User: The target is a bacterial C_GCAxxG_C_C family protein.

Target sequence: MNLVKTDDYPEKAASFFYAGYNCAQATALAFAEFFDLKTTDVQKAMAGFGGGFSGRRETCGAISAMVYILGLAHGDYDPNDNDKKTVFYELVRSAIEDFEKEFGTTICKNLLEEYDINPQKNPQVRDEAYYRSRPCALFIKKAARLIAKNLQRKELA

Starting minibinder: QRYPVVFGDRTLILDPADFSEMIGLEEDHHNTMKRLRAEGGSPEALREARRAYYAKMSAFLARVIRENQ

A model of the two together, with the target as the first chain:
Amino acid sequence: MNLVKTDDYPEKAASFFYAGYNCAQATALAFAEFFDLKTTDVQKAMAGFGGGFSGRRETCGAISAMVYILGLAHGDYDPNDNDKKTVFYELVRSAIEDFEKEFGTTICKNLLEEYDINPQKNPQVRDEAYYRSRPCALFIKKAARLIAKNLQRKELA
Amino acid sequence: QRYPVVFGDRTLILDPADFSEMIGLEEDHHNTMKRLRAEGGSPEALREARRAYYAKMSAFLARVIRENQ
């Protein structure tokens, strides 16, 4: 039996991102094996969340993926059980707030502005200029770390 | 283990040490900027740190591109 290791998942998520997946796909794909999910199903489910809802630069795709994965881990409660729903919402909010403590915001546009980036709507070519300027791997790794810590605490609980 | 990294219309292959170096450069830059902002760093200090990071990442990418030829 292998315990969840928080350090393995951030690197795995980053590797998906550098391989070409968007930030939501990369974050969620790191956990597909843990949940016995097909990689293509996760890829499809997350596809529209990249670029903060497909280039609108709203909620960071790594955050959207984190919310999705936390739902896989904890979201099977009775939908009419308001106490359990509240506990789940508190768990998700806490993870989002931890992200905000490090980066100041959850909004893709604002995250990129901290790095002097004014992003386009459409996907950009991943060239030298892209990798010099774009900080998205940082957000992906943080989201993956938060997910992994949650899974580790659940496993030990 | 091998790490594919999309670069333009091709894919670079990084070994574990190179991949770790790439993500480390990004993290070091983030931590440097965070520290400078917390210390009240001047706009010039922030620009200098950014230029240093750009130089390191450019040199890293140039080396990896050569290794993938």
């Amino acid at each position: 039996m292998n315990l969840v290791k928080t350090d393995d998942y951030p690197e795995k998520a980053a590797s998906f991102f550098y391989a070409g997946y968007n930030c939501a796909q990369a974050t969620a794909l790191a956990f597909a094996e843990f949940f016995d999910l097909k990689t293509t199903d996760v890829q499809k489910a997350m596809a529209g969340f990249g670029g903060g809802f497909s280039g609108r630069r709203e909620t960071c795709g790594a955050i959207s993926a984190m919310v999705y994965i936390l739902g896989l881990a904890h979201g099977d409660y009775d939908p009419n059980d308001n106490d359990k729903k509240t506990v789940f919402y508190e768990l998700v909010r806490s993870a989002i707030e931890d992200f905000e403590k490090e980066f100041g915001t959850t909004i893709c546009k604002n995250l990129l502005e901290e790095y002097d980036i004014n992003p386009q709507k459409n996907p950009q070519v991943r060239d030298e200029a892209y990798y010099r300027s774009r900080p998205c791997a940082l957000f992906i790794k943080k989201a993956a770390r938060l997910i992994a810590k949650n899974l580790q605490r659940k496993e030990l609980a | 283990q091998r790490y594919p990294v999309v670069f333009g219309d091709r894919t670079l292959i990084l070994d574990p040490a190179d991949f770790s170096e790439m993500i480390g450069l990004e993290e070091d830059h983030h931590n440097t900027m965070k520290r400078l902002r917390a210390e009240g760093g001047s706009p010039e200090a922030l620009r200098e740190a950014r230029r240093a990071y750009y130089a390191k990442m450019s040199a890293f990418l140039a080396r990896v591109i050569r290794e993938n030829q």

Advisor: All the structures and effects described here are computed, not measured, and come from evaluating the interface in predicted complexes.

User: What does S58D do? The binder's S58, in helix 2, hydrogen-bonds to the target's E128.

Advisor: Predicted affinity is essentially unchanged, so the starting design remains the incumbent. D58 forms a salt bridge with the target's R132 but sits near the negatively charged E128, and the attraction and repulsion may cancel.

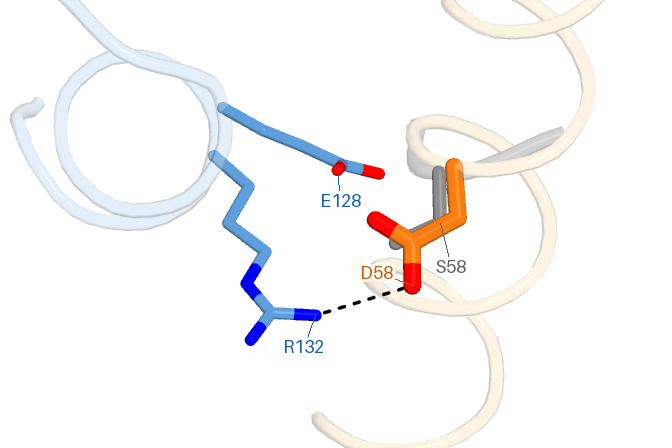
S58D with target E128 and R132, showing the old side chain in gray, the new one in orange and target residues in blue. Here and below, any dashes link polar atoms that lie close in one sampled model; only those that persist from model to model count as bonds in the text.

User: And F7S, in strand 1? F7 lies against the target's D127, E128 and Y131.

Advisor: Predicted affinity decreases. S7 cannot be placed reliably, so its contacts are uncertain, but a small polar side chain probably cannot cover this patch as the ring does.

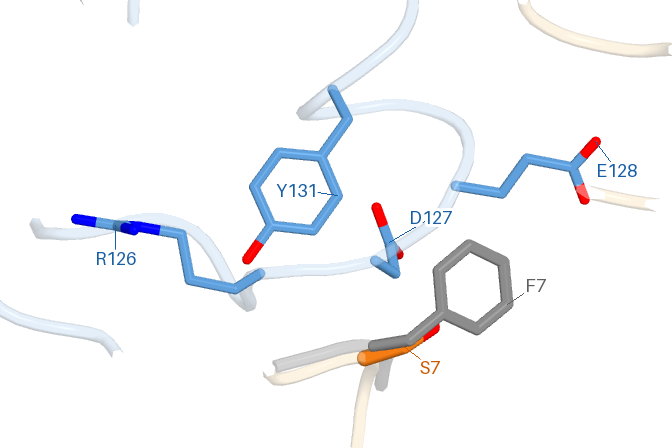
F7S with target R126, D127, E128 and Y131.

User: In helix 1, H29 only grazes the target's Y115. What about H29Y?

Advisor: It ranks level with the incumbent and is not kept. Y29 rests more fully against Y115, but the added contact brings no evident benefit.

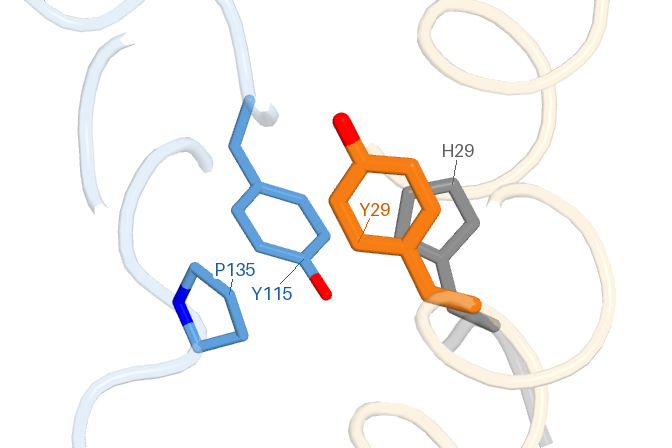
H29Y with target Y115 and P135.

User: Suppose F7V accompanies S58D, changing both the ring on target D127, E128 and Y131 and the serine bonded to E128?

Advisor: The pair is expected to reduce affinity. V7 reaches the same residues and D58 pairs with target R132, but the binder's V5 and M22 lose contact with target Y131. Since S58D alone is neutral, the smaller valine is the likelier cause.

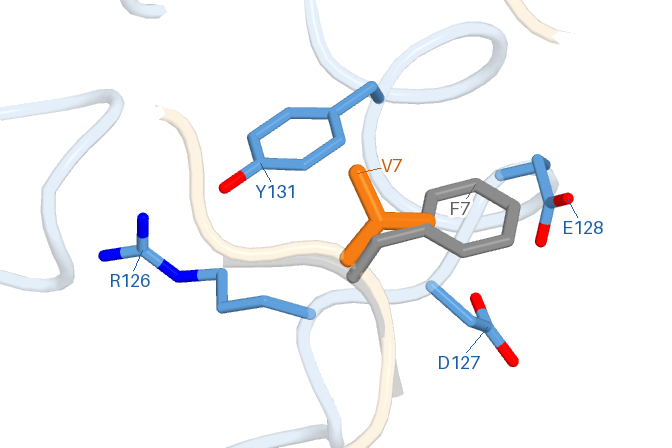
F7V with target R126, D127, E128 and Y131.

User: What if S58D comes with E21A instead? E21, in helix 1, has no stable contact with the target.

Advisor: Predicted affinity holds steady, and the incumbent stays. A21 finds no lasting partner either, while D58 again combines attraction to target R132 with an apparent repulsion from E128.

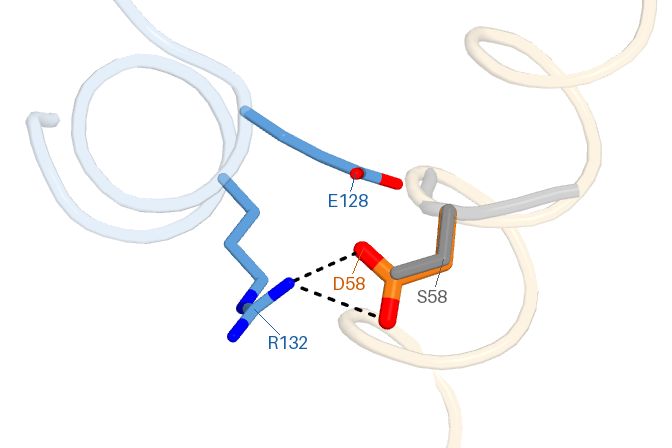
S58D with target E128 and R132.

User: How about I23V with H30M, in helix 1? I23 brushes target A14 and K141, while H30 hydrogen-bonds to target E102 and Y115 and touches F103 and L138.

Advisor: This variant ranks lower. V23 contacts K141, and M30 fits against E102, F103 and L138 without the histidine's hydrogen bonds. Losing those bonds is a plausible cause, though neither mutation is tested alone.

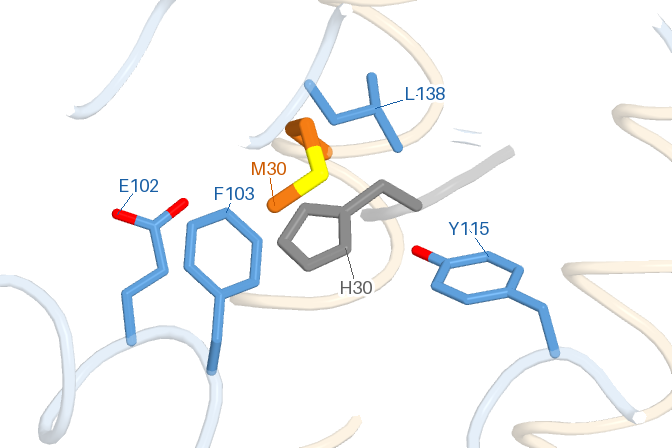
H30M with target E102, F103, Y115 and L138.

User: What does F7Y do to the ring lying on target D127, E128 and Y131?

Advisor: Predicted affinity is about the same, so F7 stays. Y7 preserves those contacts and adds a hydrogen bond to the E128 backbone. Taken with serine and valine, this suggests that the large ring matters and the hydroxyl adds little.

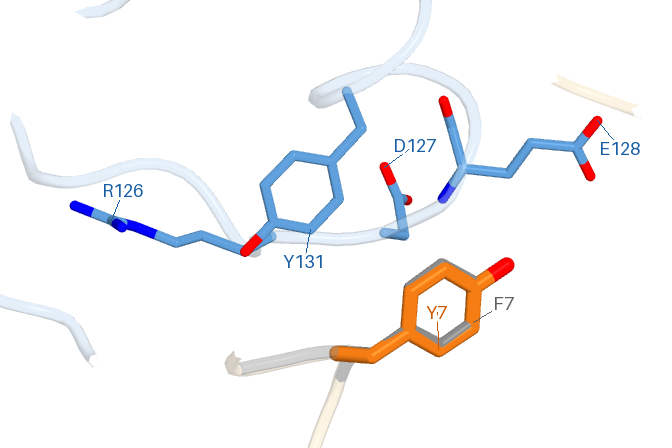
F7Y with target R126, D127, E128 and Y131.

User: Y53, in helix 2, makes only light contact with target Y131 and R132. What happens with Y53H?

Advisor: Predicted affinity increases sharply, and this variant becomes the incumbent. H53 hydrogen-bonds to the R132 backbone, while the binder's H29 and Y54 settle against target Y115 and S133, respectively. The smaller ring may place a polar nitrogen where tyrosine cannot, letting the helices sit more snugly.

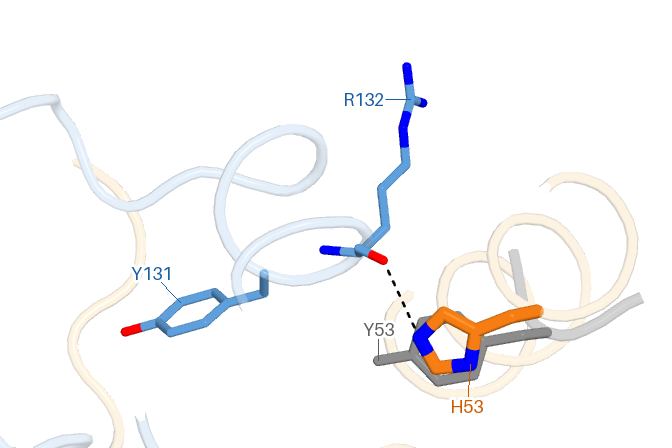
Y53H with target Y131 and R132.

User: From there, what about F19Y with H29F, in helix 1? F19 contacts target E11, A14, S15 and Y18, and H29 now meets target Y115.

Advisor: Predicted affinity is far lower. Y19 hydrogen-bonds to the E11 and S15 backbones but no longer rests on A14, while F29 stays against Y115. A hydroxyl may fit poorly against that target helix, but the two mutations' effects cannot be separated.

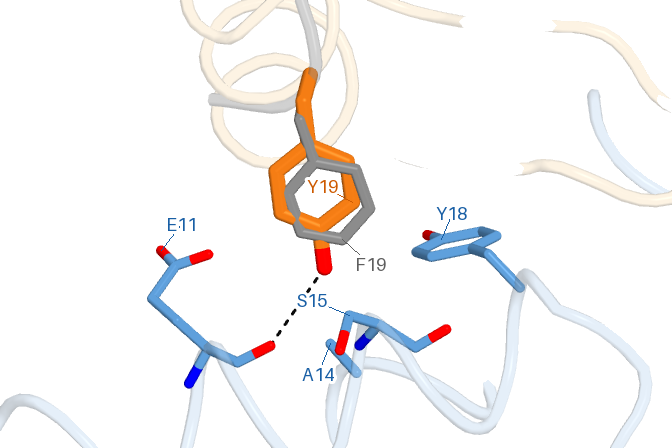
F19Y with target E11, A14, S15 and Y18.

User: And M33L with S58D? M33, in helix 1, skims target E114, and S58 is the serine bonded to target E128.

Advisor: Together they are expected to enhance affinity, and both join Y53H in the incumbent. L33 lies against target Y115, D58 pairs with target R132 while still near E128, and the binder's K34 gains a salt bridge to target E102. Leucine's hydrophobic contact may help, given that S58D is neutral in the starting design, but neither is isolated in this background.

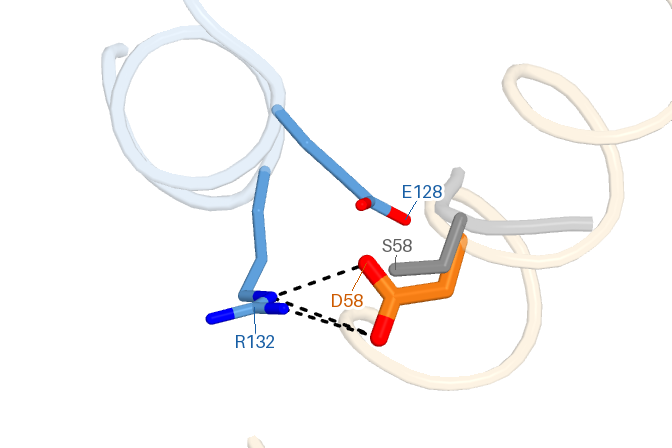
S58D with target E128 and R132.

User: How does F7Y fare in this incumbent, where F7 still covers target D127, E128 and Y131?

Advisor: The ranking hardly moves, and F7 is retained. Y7 again bonds to the E128 backbone, perhaps merely replacing a bond to water.

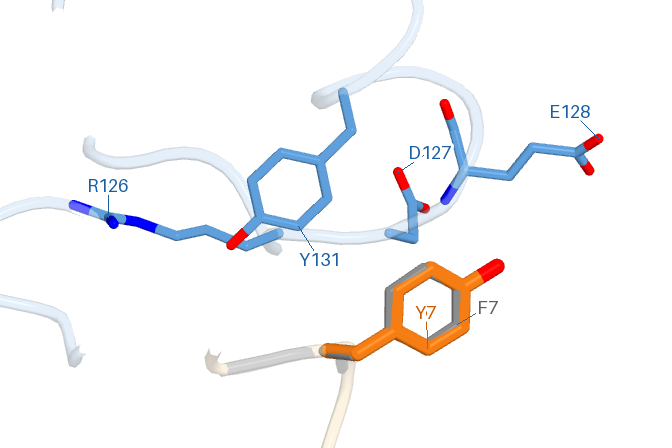
F7Y with target R126, D127, E128 and Y131.

User: What about F19S, at the ring touching target E11, A14, S15 and Y18?

Advisor: Predicted affinity is lower. S19 makes no persistent contact with the target, probably because serine is too short to fill the space against this helix.

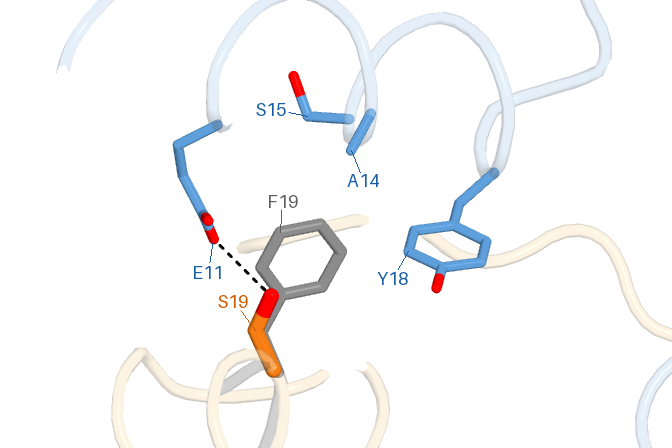
F19S with target E11, A14, S15 and Y18.

User: Y54, in helix 2, leans on target R132 and S133. What does Y54F do?

Advisor: It leaves predicted affinity about where it is and is not adopted. F54 keeps both contacts, so the hydroxyl seems dispensable.

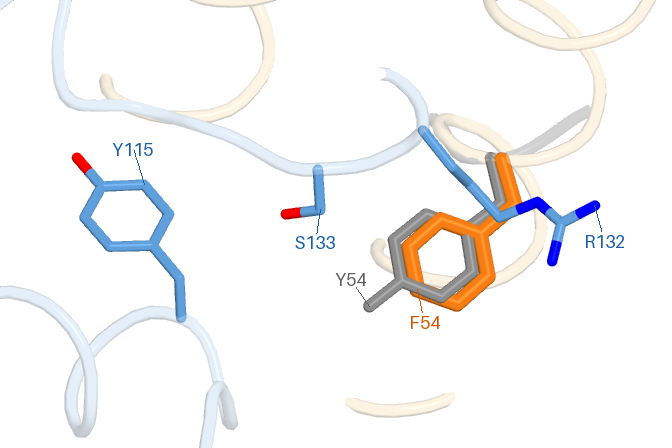
Y54F with target Y115, R132 and S133.

User: And R50P, in the same helix, where R50 sits against target D116?

Advisor: The variant ranks alongside the incumbent, which stays. P50 scarcely reaches D116, suggesting that the arginine's contact contributes little. Proline often disrupts helices, but no net cost appears here.

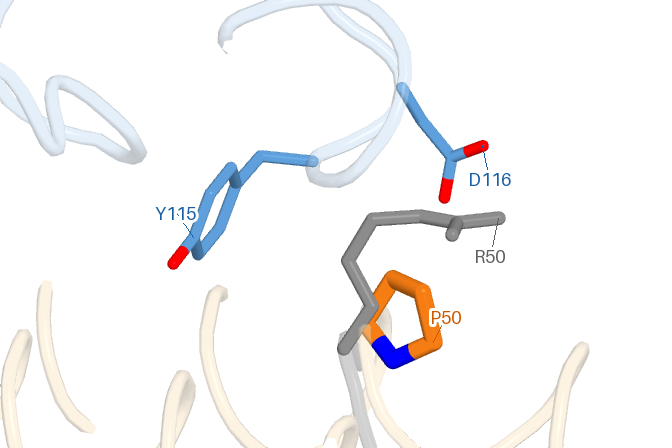
R50P with target Y115 and D116.

User: What about V6W with M22F? V6, in strand 1, touches target A19 and makes backbone hydrogen bonds with target Y18 and Y131. M22, in helix 1, contacts those same tyrosines.

Advisor: Predicted affinity decreases steeply. W6 keeps the hydrogen bonds but trades A19 for target G20 and R126, while F22 still meets both tyrosines. The extra bulk may strain the fit, though the contacts neither explain so large a drop nor single out one mutation.

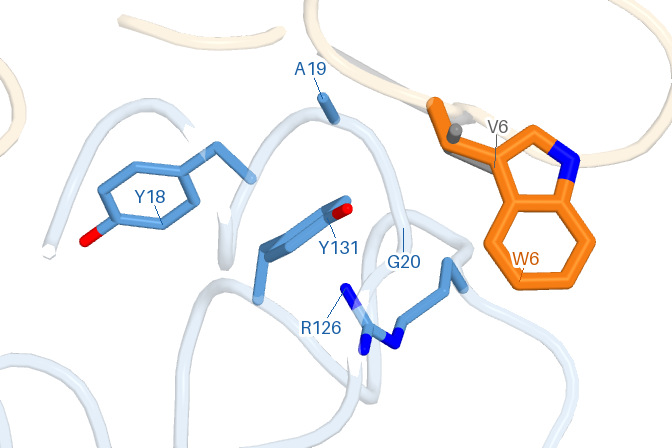
V6W with target Y18, A19, G20, R126 and Y131.

User: E26, in helix 1, currently rests against target L138. How does E26L compare?

Advisor: Predicted affinity is higher, and E26L is carried into the incumbent. L26 also rests against L138, so the gain probably reflects better-matched chemistry: leucine suits a hydrophobic neighbor and avoids the cost of partly burying a charge.

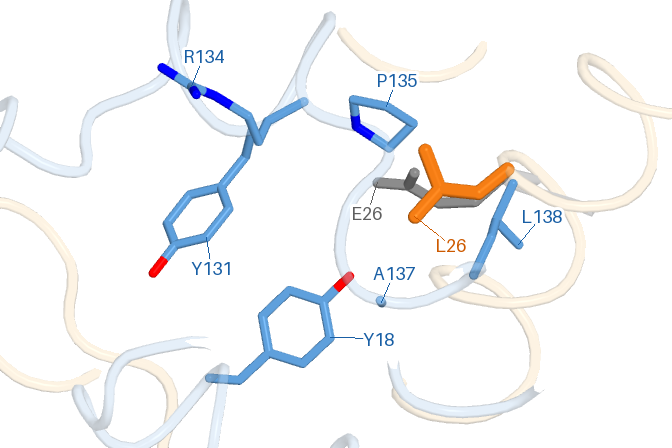
E26L with target Y18, Y131, R134, P135, A137 and L138.

User: And P4M, in strand 1? P4 has only glancing contact with target S15, Y18 and A19.

Advisor: There is no appreciable change in predicted affinity, so P4 stays. M4 touches the same residues just as lightly, apparently gaining nothing from its length.

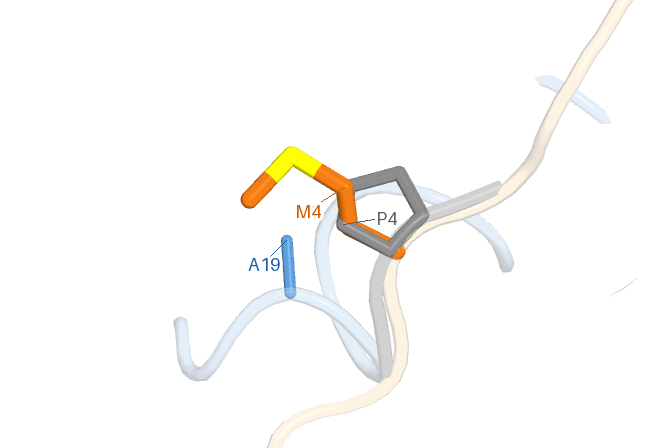
P4M with target A19.

User: Which design ranks highest overall?

Advisor: The incumbent carrying E26L, M33L, Y53H and S58D does. Its predicted affinity is far higher than the starting design's, and its interface is modelled with confidence.

Final sequence: QRYPVVFGDRTLILDPADFSEMIGLLEDHHNTLKRLRAEGGSPEALREARRAHYAKMDAFLARVIRENQ

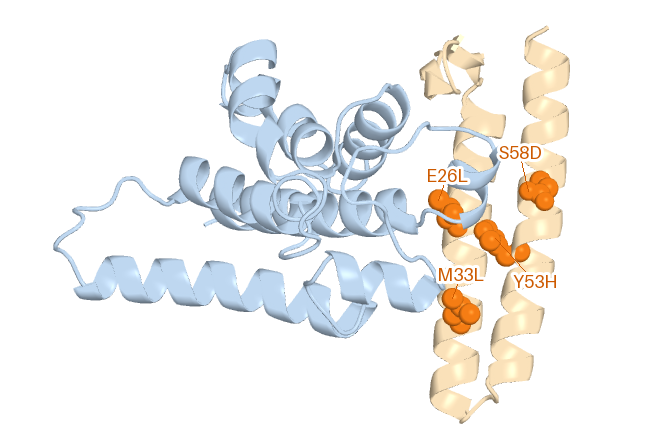
The final complex, with the target in pale blue, the binder in pale orange and side chains that differ from the start as orange spheres.

User: What does this target want from a binder?

Advisor: The predictions favor an aromatic ring at binder position 7, over target D127, E128 and Y131, and phenylalanine at 19, against target A14, S15 and Y18. Nearby, the binder's V6 and G8 make backbone hydrogen bonds with target Y18 and R126. Histidine at 53, bonded to the backbone of target R132, gives the largest predicted gain, and leucine at 26 suits target L138 better than glutamate does.

Leucine at 33 and aspartate at 58 are favored as a pair, facing target Y115 and R132. The top design also keeps H30 hydrogen-bonded to target E102 and Y115, along with salt bridges from E27 and R37 to target K141 and E114, though no variant tests those bridges.

The predictions argue against small side chains at 7 and 19, and against the combinations I23V with H30M, F19Y with H29F, and V6W with M22F. They give little reward for simply adding a contact, as with tyrosine at 7 or 29, and favor side chains whose size and polarity match the surface they face.